User: The target is a DUF370 domain-containing protein from Acidaminococcus: MYLHVGNNYVVRCDEIIGIFDIRNKRTNIYRFFLKPRLGTDQVIDLTGDFPAASCVVTRDKIILSGISSRTLRKR

The starting antibody Fv is: VH: QVQLVQSGAEVKKPGASVKVSCKASGYTSTFAEAHWVRQAPGQGLEWMGRIKIDNGDTKYAPRLQDRVTMTRDTSTSTVYMELSSLRSEDTAVYYCAREEGGRNKRYWGQGTTVTVSS VL: DVVMTQSPLSLPVTLGQPASISCKSSQSYVYDEGRTALHWFQQRPGQSPRRLIYKLDTRSSGVPDRFSGSGSGTDFTLKISRVEAEDVGVYYCMQVLPSLYTFGQGTRLEIK

Predicted starting complex, target first:
Amino acid sequence: MYLHVGNNYVVRCDEIIGIFDIRNKRTNIYRFFLKPRLGTDQVIDLTGDFPAASCVVTRDKIILSGISSRTLRKR
Amino acid sequence: QVQLVQSGAEVKKPGASVKVSCKASGYTSTFAEAHWVRQAPGQGLEWMGRIKIDNGDTKYAPRLQDRVTMTRDTSTSTVYMELSSLRSEDTAVYYCAREEGGRNKRYWGQGTTVTVSS
Amino acid sequence: DVVMTQSPLSLPVTLGQPASISCKSSQSYVYDEGRTALHWFQQRPGQSPRRLIYKLDTRSSGVPDRFSGSGSGTDFTLKISRVEAEDVGVYYCMQVLPSLYTFGQGTRLEIK
């Protein structure tokens, strides 16, 4: 079972640790988890030059998606 | 390790067209985009447009959209920008910039000088 | 038409002192859920531009932490906490809208 997270990128559902809303940059998930890791090989940014809405955390990678966490969770 | 090499300088007359190439060597991703940005002598940067490498989808600056065409050749890792109906104000250095998709790395070509003079 | 206005256009700075560059958009654009797509570029003399900061406040790989970006709505700022000789060049902001990428006119940073 796979989740489509944008740009034809798919993630195995059994590898997903969490799906987080990162639009609010004052949240703990953004400030203490995501921000220190931005620009590293751990992060796959599917949003290009546009803002990210969510991050999908897997065992190996953090995937930035322009699709909201609410939308991704319904898929 | 990734290098972008652009075609050489060109001198054109008003009303002509120019086609600038930008070839990537090294590893590139299927998510990559290519952008074209120009800089007239002594002036700032002007975004011209971008093309998605995987499907050829384009967006152009509204001021240029009726004169610019961007294409790609995936077999040679080359992108092209063609500007038609050249005017003297099109005299500039033309840069390509390509994004390695998903990795937040962006590479720039060396620039191509296009001179439009009568 | 969106215009990005930078100030100052010329910025002489003493080595080791802070520098601040303002960028203002003529048009407020709100992405879904308040997201911001503003980037900063640096062009050193005789070189191609390079991306310095992307998506408001994220430094590109290899960019020193003395560079920071901030802002919201139509008002954005690039700060250099301590200017070094290698920081000489022209700085551009760029706003990304769904159909248009727009550069500011540039700010020339020099050591006085």

Where do they meet?

Expert: The site centers on the target loop from Leu46 to Ala52, with Asp45 on the strand before it. Numbering is sequential along each chain. Heavy Arg106 forms a salt bridge with target Asp49, and light Lys55 forms one with target Asp45 while hydrogen-bonding along the loop. The light chain also reaches target Arg23, Lys25 and Leu38.

All structures and mutation effects here come from computational prediction, not measurement.

User: What happens with light His39Asp and light Pro98Ala?

Expert: Predicted binding is greatly reduced, so the starting design remains the template, the best design so far. Light His39 in CDR-L1 rests against target Asp49 and hydrogen-bonds to its backbone, while light Pro98 in CDR-L3 only grazes target Phe50. The candidate cannot be placed reliably. Repulsion between aspartates is plausible, but the mutations are not tested separately.

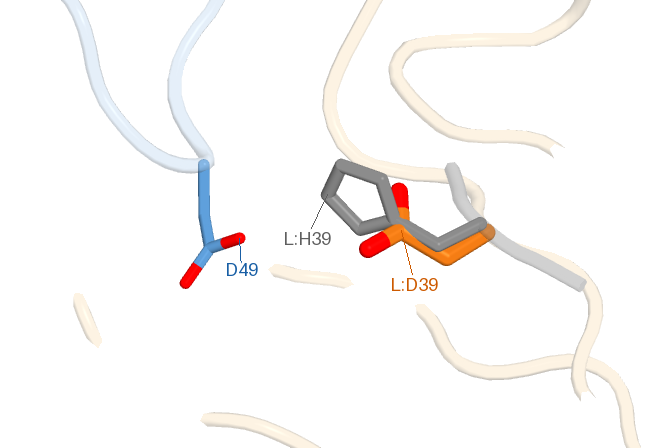
Light His39Asp is overlaid on the template's pose near target Asp49, with the old side chain gray, the new one orange and the target blue. Each close-up shows one of several predicted models, with close polar atoms joined by dashes; the text follows the consensus of the predictions, so the two can differ.

User: And heavy Phe31Asn with light Glu33Asp?

Expert: This candidate is predicted to bind far more weakly and is dropped. In the template, heavy Phe31 in CDR-H1 lies against target Asn7 and Tyr9, and light Glu33 in CDR-L1 against target Arg23. Smaller side chains may lose that packing, though the new pose is too uncertain to tell.

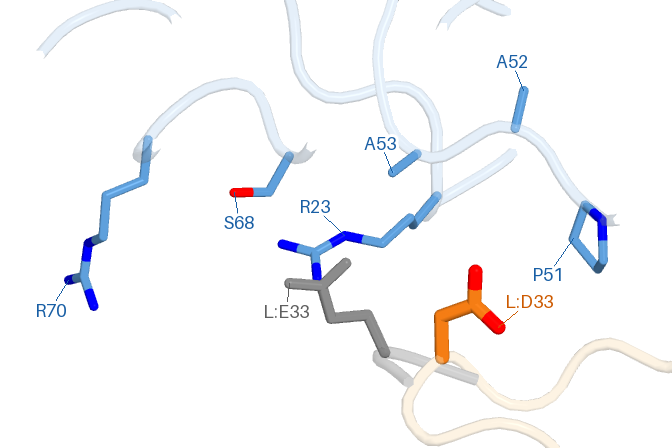
Light Glu33Asp is shown with target residues including Arg23, Pro51 and Ala52.

User: What about heavy Gly101Ile with light Ala37Ser?

Expert: Predicted binding is improved, and this becomes the template. Heavy Gly101 in CDR-H3 has no stable contact, whereas isoleucine meets target Leu46. Light Ser37 in CDR-L1 keeps alanine's packing on target Pro51 and adds a hydrogen bond to the target Asp49 backbone. Meanwhile, light His39 switches to that aspartate's side chain, and light Arg35 loses its bond to the target Pro51 backbone. Either the added hydrophobic surface or the hydroxyl could explain the gain.

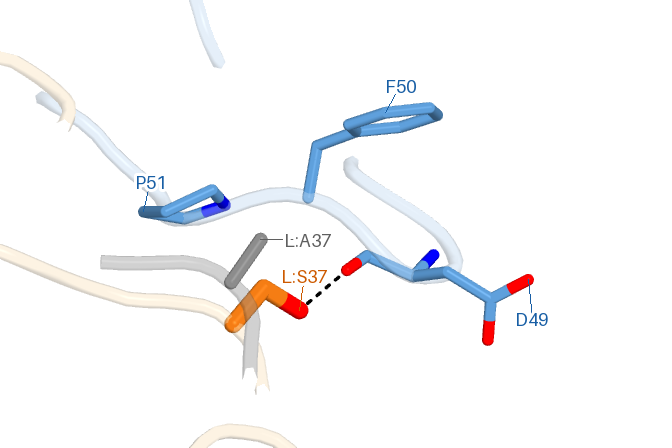
Light Ala37Ser appears with target Asp49, Phe50 and Pro51.

User: How does heavy Glu99Leu fare?

Expert: It is predicted to bind much more tightly and is carried forward. The CDR-H3 glutamate sits near target Asp49, acid beside acid, while leucine settles against target Gly48. Heavy Asn104 also gains hydrogen bonds to target Asp45 and the Gly48 backbone. Relieved repulsion and a better-seated loop probably outweigh the bonds that light His39 and Tyr101 lose to target Asp49.

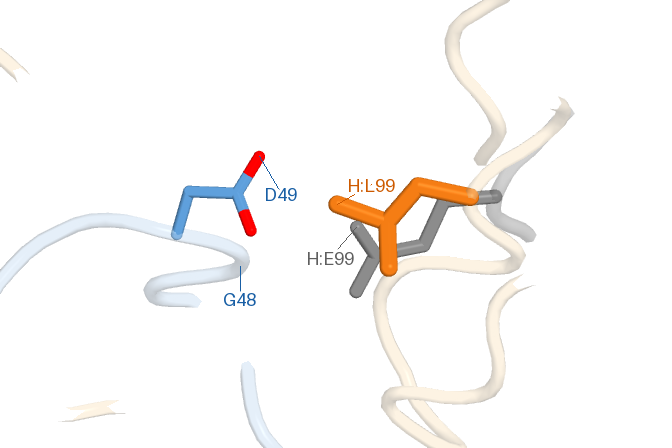
Heavy Glu99Leu is shown beside target Gly48 and Asp49.

User: What do heavy Gly102Asn and light Pro98Asp do?

Expert: They sharply reduce predicted binding, so the template stands. Heavy Gly102 in CDR-H3 bonds backbone to backbone with target Asp45. Asparagine trades this for a hydrogen bond to target Asn7 and packing on Leu46, and heavy Asn104 lets go of target Asp45. Light Asp98 makes no lasting contact. A displaced CDR-H3 may be responsible, though the added charge could contribute.

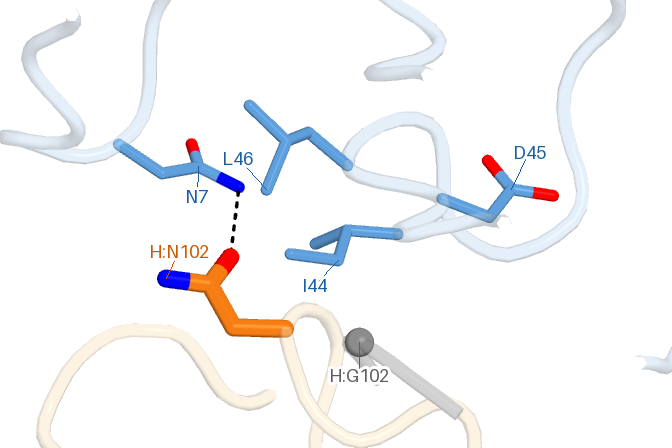
Heavy Gly102Asn is drawn with target Asn7, Ile44, Asp45 and Leu46.

User: And heavy Gly102Pro with light Tyr31Asp?

Expert: Predicted binding is reduced, and neither is kept. Proline preserves the backbone bond to target Asp45. In CDR-L1, light Tyr31 covers target Phe50 and Pro51, but aspartate hardly reaches Pro51. Light Thr58 also leaves target Leu38. Lost aromatic packing is a reasonable explanation, without ruling out a cost from the new proline.

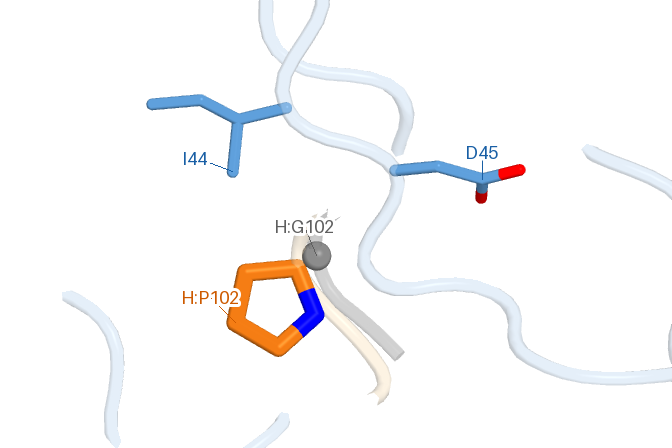
Heavy Gly102Pro appears beside target Ile44 and Asp45.

User: What about light His39Tyr?

Expert: The candidate is predicted to bind much more weakly and is set aside. Tyrosine retains histidine's contacts with target Asp49 and even adds a hydrogen bond to its side chain, so the local contacts do not explain the drop. Elsewhere, heavy Asn104 loses its bond to target Gly48 and light Thr58 leaves target Leu38, perhaps because the larger ring shifts the fit.

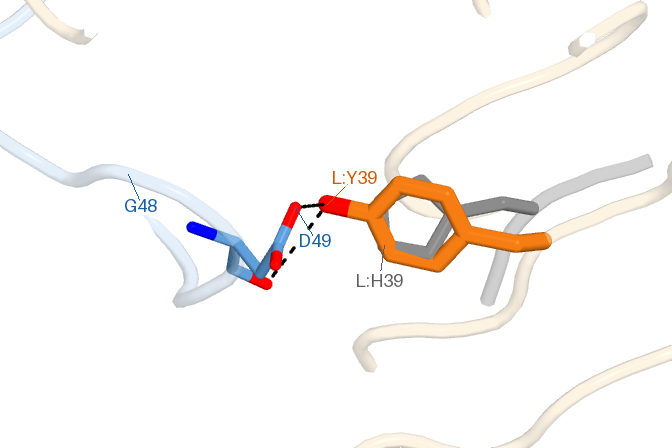
Light His39Tyr is shown with target Gly48 and Asp49.

User: How do light Asp32Asn and light Leu56Asp compare with the template?

Expert: They improve predicted binding, and both join it. Light Leu56 in CDR-L2 merely brushes target Lys25, whereas aspartate forms a salt bridge with it. Light position 32 in CDR-L1 has no stable contact either way. Light Tyr101 regains its bond to target Asp49, while heavy Ile101 eases off target Leu46. The charge pairing is the likelier cause, though it is not isolated.

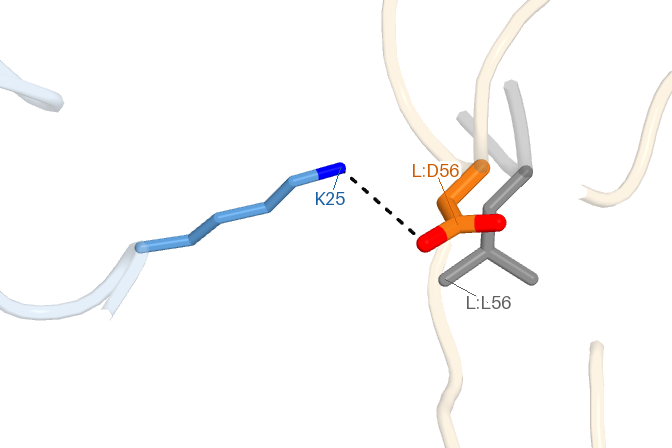
Light Leu56Asp is drawn beside target Lys25.

User: What does light Thr58Gly do?

Expert: Predicted binding is reduced, so threonine stays. This CDR-L2 residue leans on target Leu38, and glycine has no side chain to do so. Bonds from light Asp57 to target Lys35 and from heavy Asn104 to target Gly48 also disappear, suggesting wider loosening.

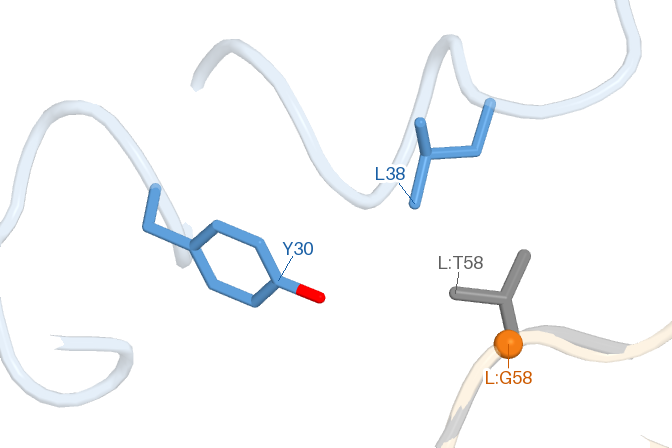
Light Thr58Gly appears with target Tyr30 and Leu38.

User: And heavy Phe31Leu with heavy Leu99Ser?

Expert: The pair is predicted to bind far more weakly, leaving the template as it is. Heavy Phe31 now spans target Asn7 and Leu46, but leucine holds only Asn7. Heavy Ser99 gives up the packing on target Gly48, and heavy Asn104 detaches from target Asp45 and Gly48. Since serine is also uncharged, heavy position 99 may need nonpolar bulk as well as neutrality, although either mutation could carry the loss.

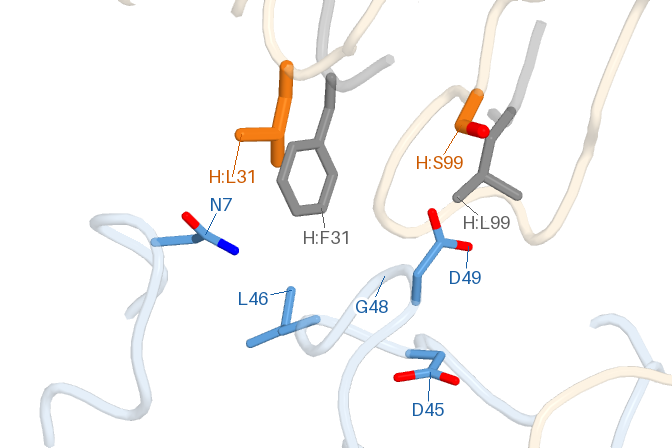
Heavy Phe31Leu and Leu99Ser are shown with target Asn7, Asp45, Leu46, Gly48 and Asp49.

User: What happens with light Ser37Lys and light Tyr54Thr?

Expert: Predicted binding is strongly reduced, and both are discarded. Lysine still touches target Pro51, but forfeits serine's bond to the target Asp49 backbone and brings positive charge near target Lys25. Light Tyr54, in the framework, skims target Leu38 and Gly39, which threonine does not. Heavy Asn104 again loses its contacts. Repulsion and crowding by the lysine may contribute.

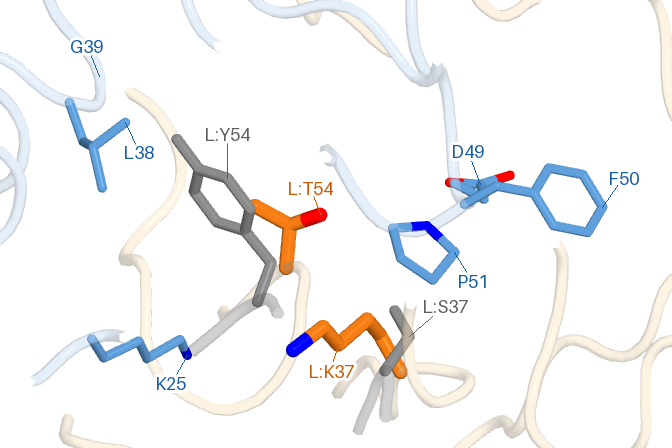
Light Ser37Lys and Tyr54Thr are drawn with target Lys25, Leu38, Gly39 and Asp49 to Pro51.

User: What about heavy Ile101Tyr with light Pro98Leu?

Expert: Predicted binding is essentially unchanged, so the template is retained. Heavy Ile101 only skirts target Asp45 to Gly48, while tyrosine packs against target Asn7 and Gly48. Light Leu98 finds no steady partner. Heavy Arg103 gains a salt bridge to target Asp41, but light Asp57 loses its bridge to target Lys25, and CDR-L3 loosens around target Asp49. These changes may cancel out.

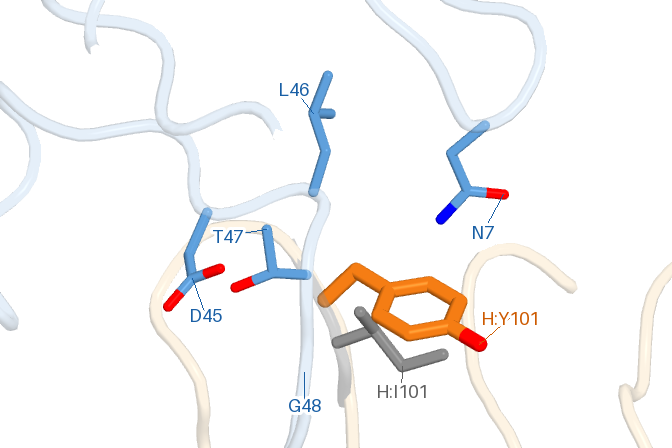
Heavy Ile101Tyr appears with target Asn7 and Asp45 to Gly48.

User: How does heavy His35Asp fare?

Expert: It is predicted to bind more weakly and is not adopted. The CDR-H1 histidine scarcely contacts target Asp49, but aspartate puts a like charge nearby. Repulsion is the probable cause, since charges interact without touching.

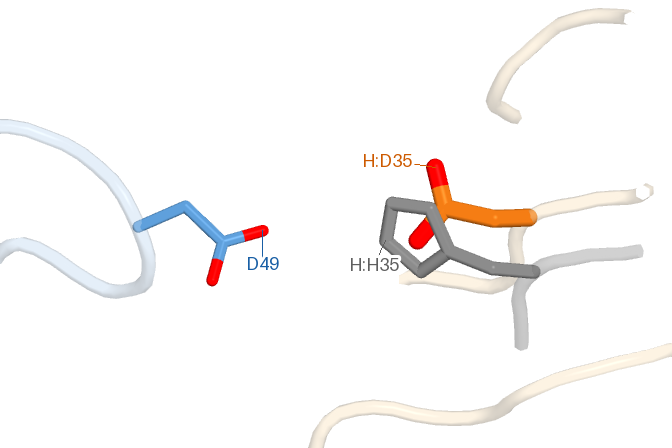
Heavy His35Asp is shown near target Asp49.

User: And light Tyr101Arg?

Expert: It leaves predicted binding about the same, and the template keeps tyrosine. This CDR-L3 residue packs against target Asp49 and hydrogen-bonds to it. Arginine substitutes a salt bridge, while light His39 loses its bond to that aspartate's backbone. It appears to be an even trade.

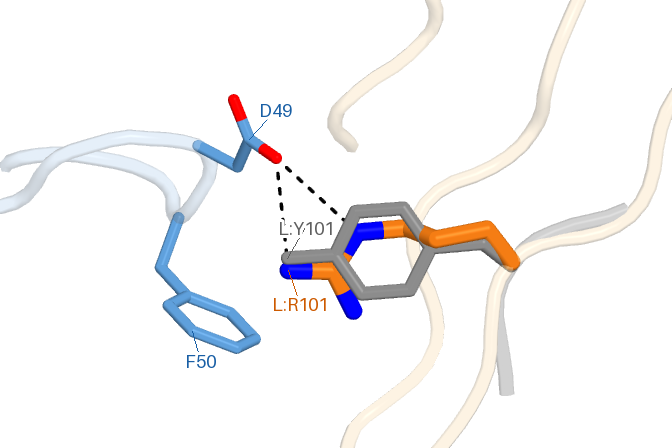
Light Tyr101Arg is drawn with target Asp49 and Phe50.

User: What do heavy Asn104Glu and light Tyr101Phe do?

Expert: Predicted binding is greatly reduced, and the template holds. Heavy Asn104 in CDR-H3 hydrogen-bonds to target Asp45 and the Gly48 backbone. Glutamate loses those bonds and sets its charge against Asp45. Light Phe101 packs against target Asp49 and Phe50 but lacks the hydroxyl that bonds to Asp49. Repulsion seems the larger problem, though both mutations may matter.

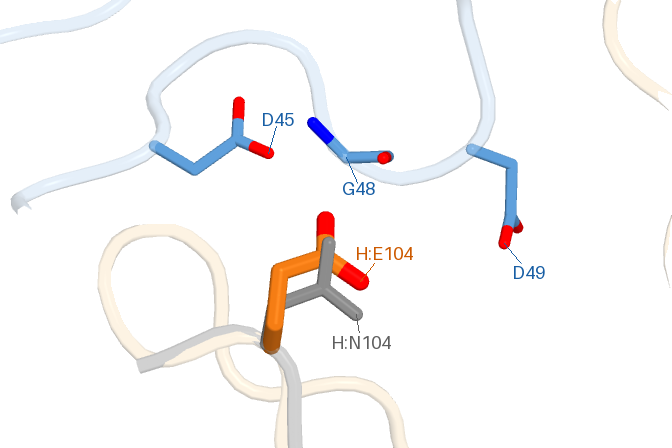
Heavy Asn104Glu appears with target Asp45, Gly48 and Asp49.

User: Which design is best overall?

Expert: The template carrying heavy Glu99Leu and Gly101Ile with light Asp32Asn, Ala37Ser and Leu56Asp, which is predicted to bind far more tightly than the start and has a confidently modelled interface. Its sequence is: VH: QVQLVQSGAEVKKPGASVKVSCKASGYTSTFAEAHWVRQAPGQGLEWMGRIKIDNGDTKYAPRLQDRVTMTRDTSTSTVYMELSSLRSEDTAVYYCARLEIGRNKRYWGQGTTVTVSS VL: DVVMTQSPLSLPVTLGQPASISCKSSQSYVYNEGRTSLHWFQQRPGQSPRRLIYKDDTRSSGVPDRFSGSGSGTDFTLKISRVEAEDVGVYYCMQVLPSLYTFGQGTRLEIK

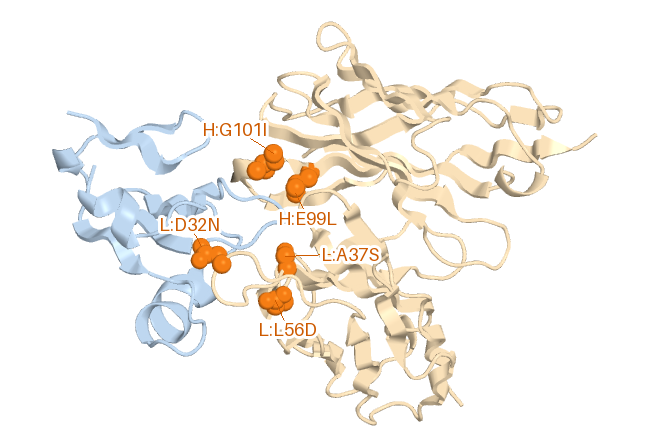
The final complex shows the target in pale blue and the antibody in pale orange, with side chains that differ from the start as orange spheres.

User: What does this target want from a binder?

Expert: The predictions favor hydrogen-bond donors and positive charges around target Asp45 and Asp49, supplied by heavy Asn104 and Arg106 and by light Ser37, His39, Lys55 and Tyr101, where arginine serves about equally. The clearest gain comes from nonpolar leucine at heavy position 99, against target Gly48, while heavy Gly102 pairs with the target backbone.

At the edges, they favor acids facing basic residues: light Asp56 and Asp57 at target Lys25, and light Glu33 at target Arg23. Packing comes from light Thr58 and the rings of heavy Phe31 and light Tyr31, though the evidence for those rings rests on paired mutations.

They disfavor acids at heavy positions 35 and 99, tyrosine at light 39 and glycine at light 58. Paired mutations also argue against acids at heavy 104 and light 39, lysine at light 37, and changes that pull CDR-H3 away from target Asp45 and Gly48.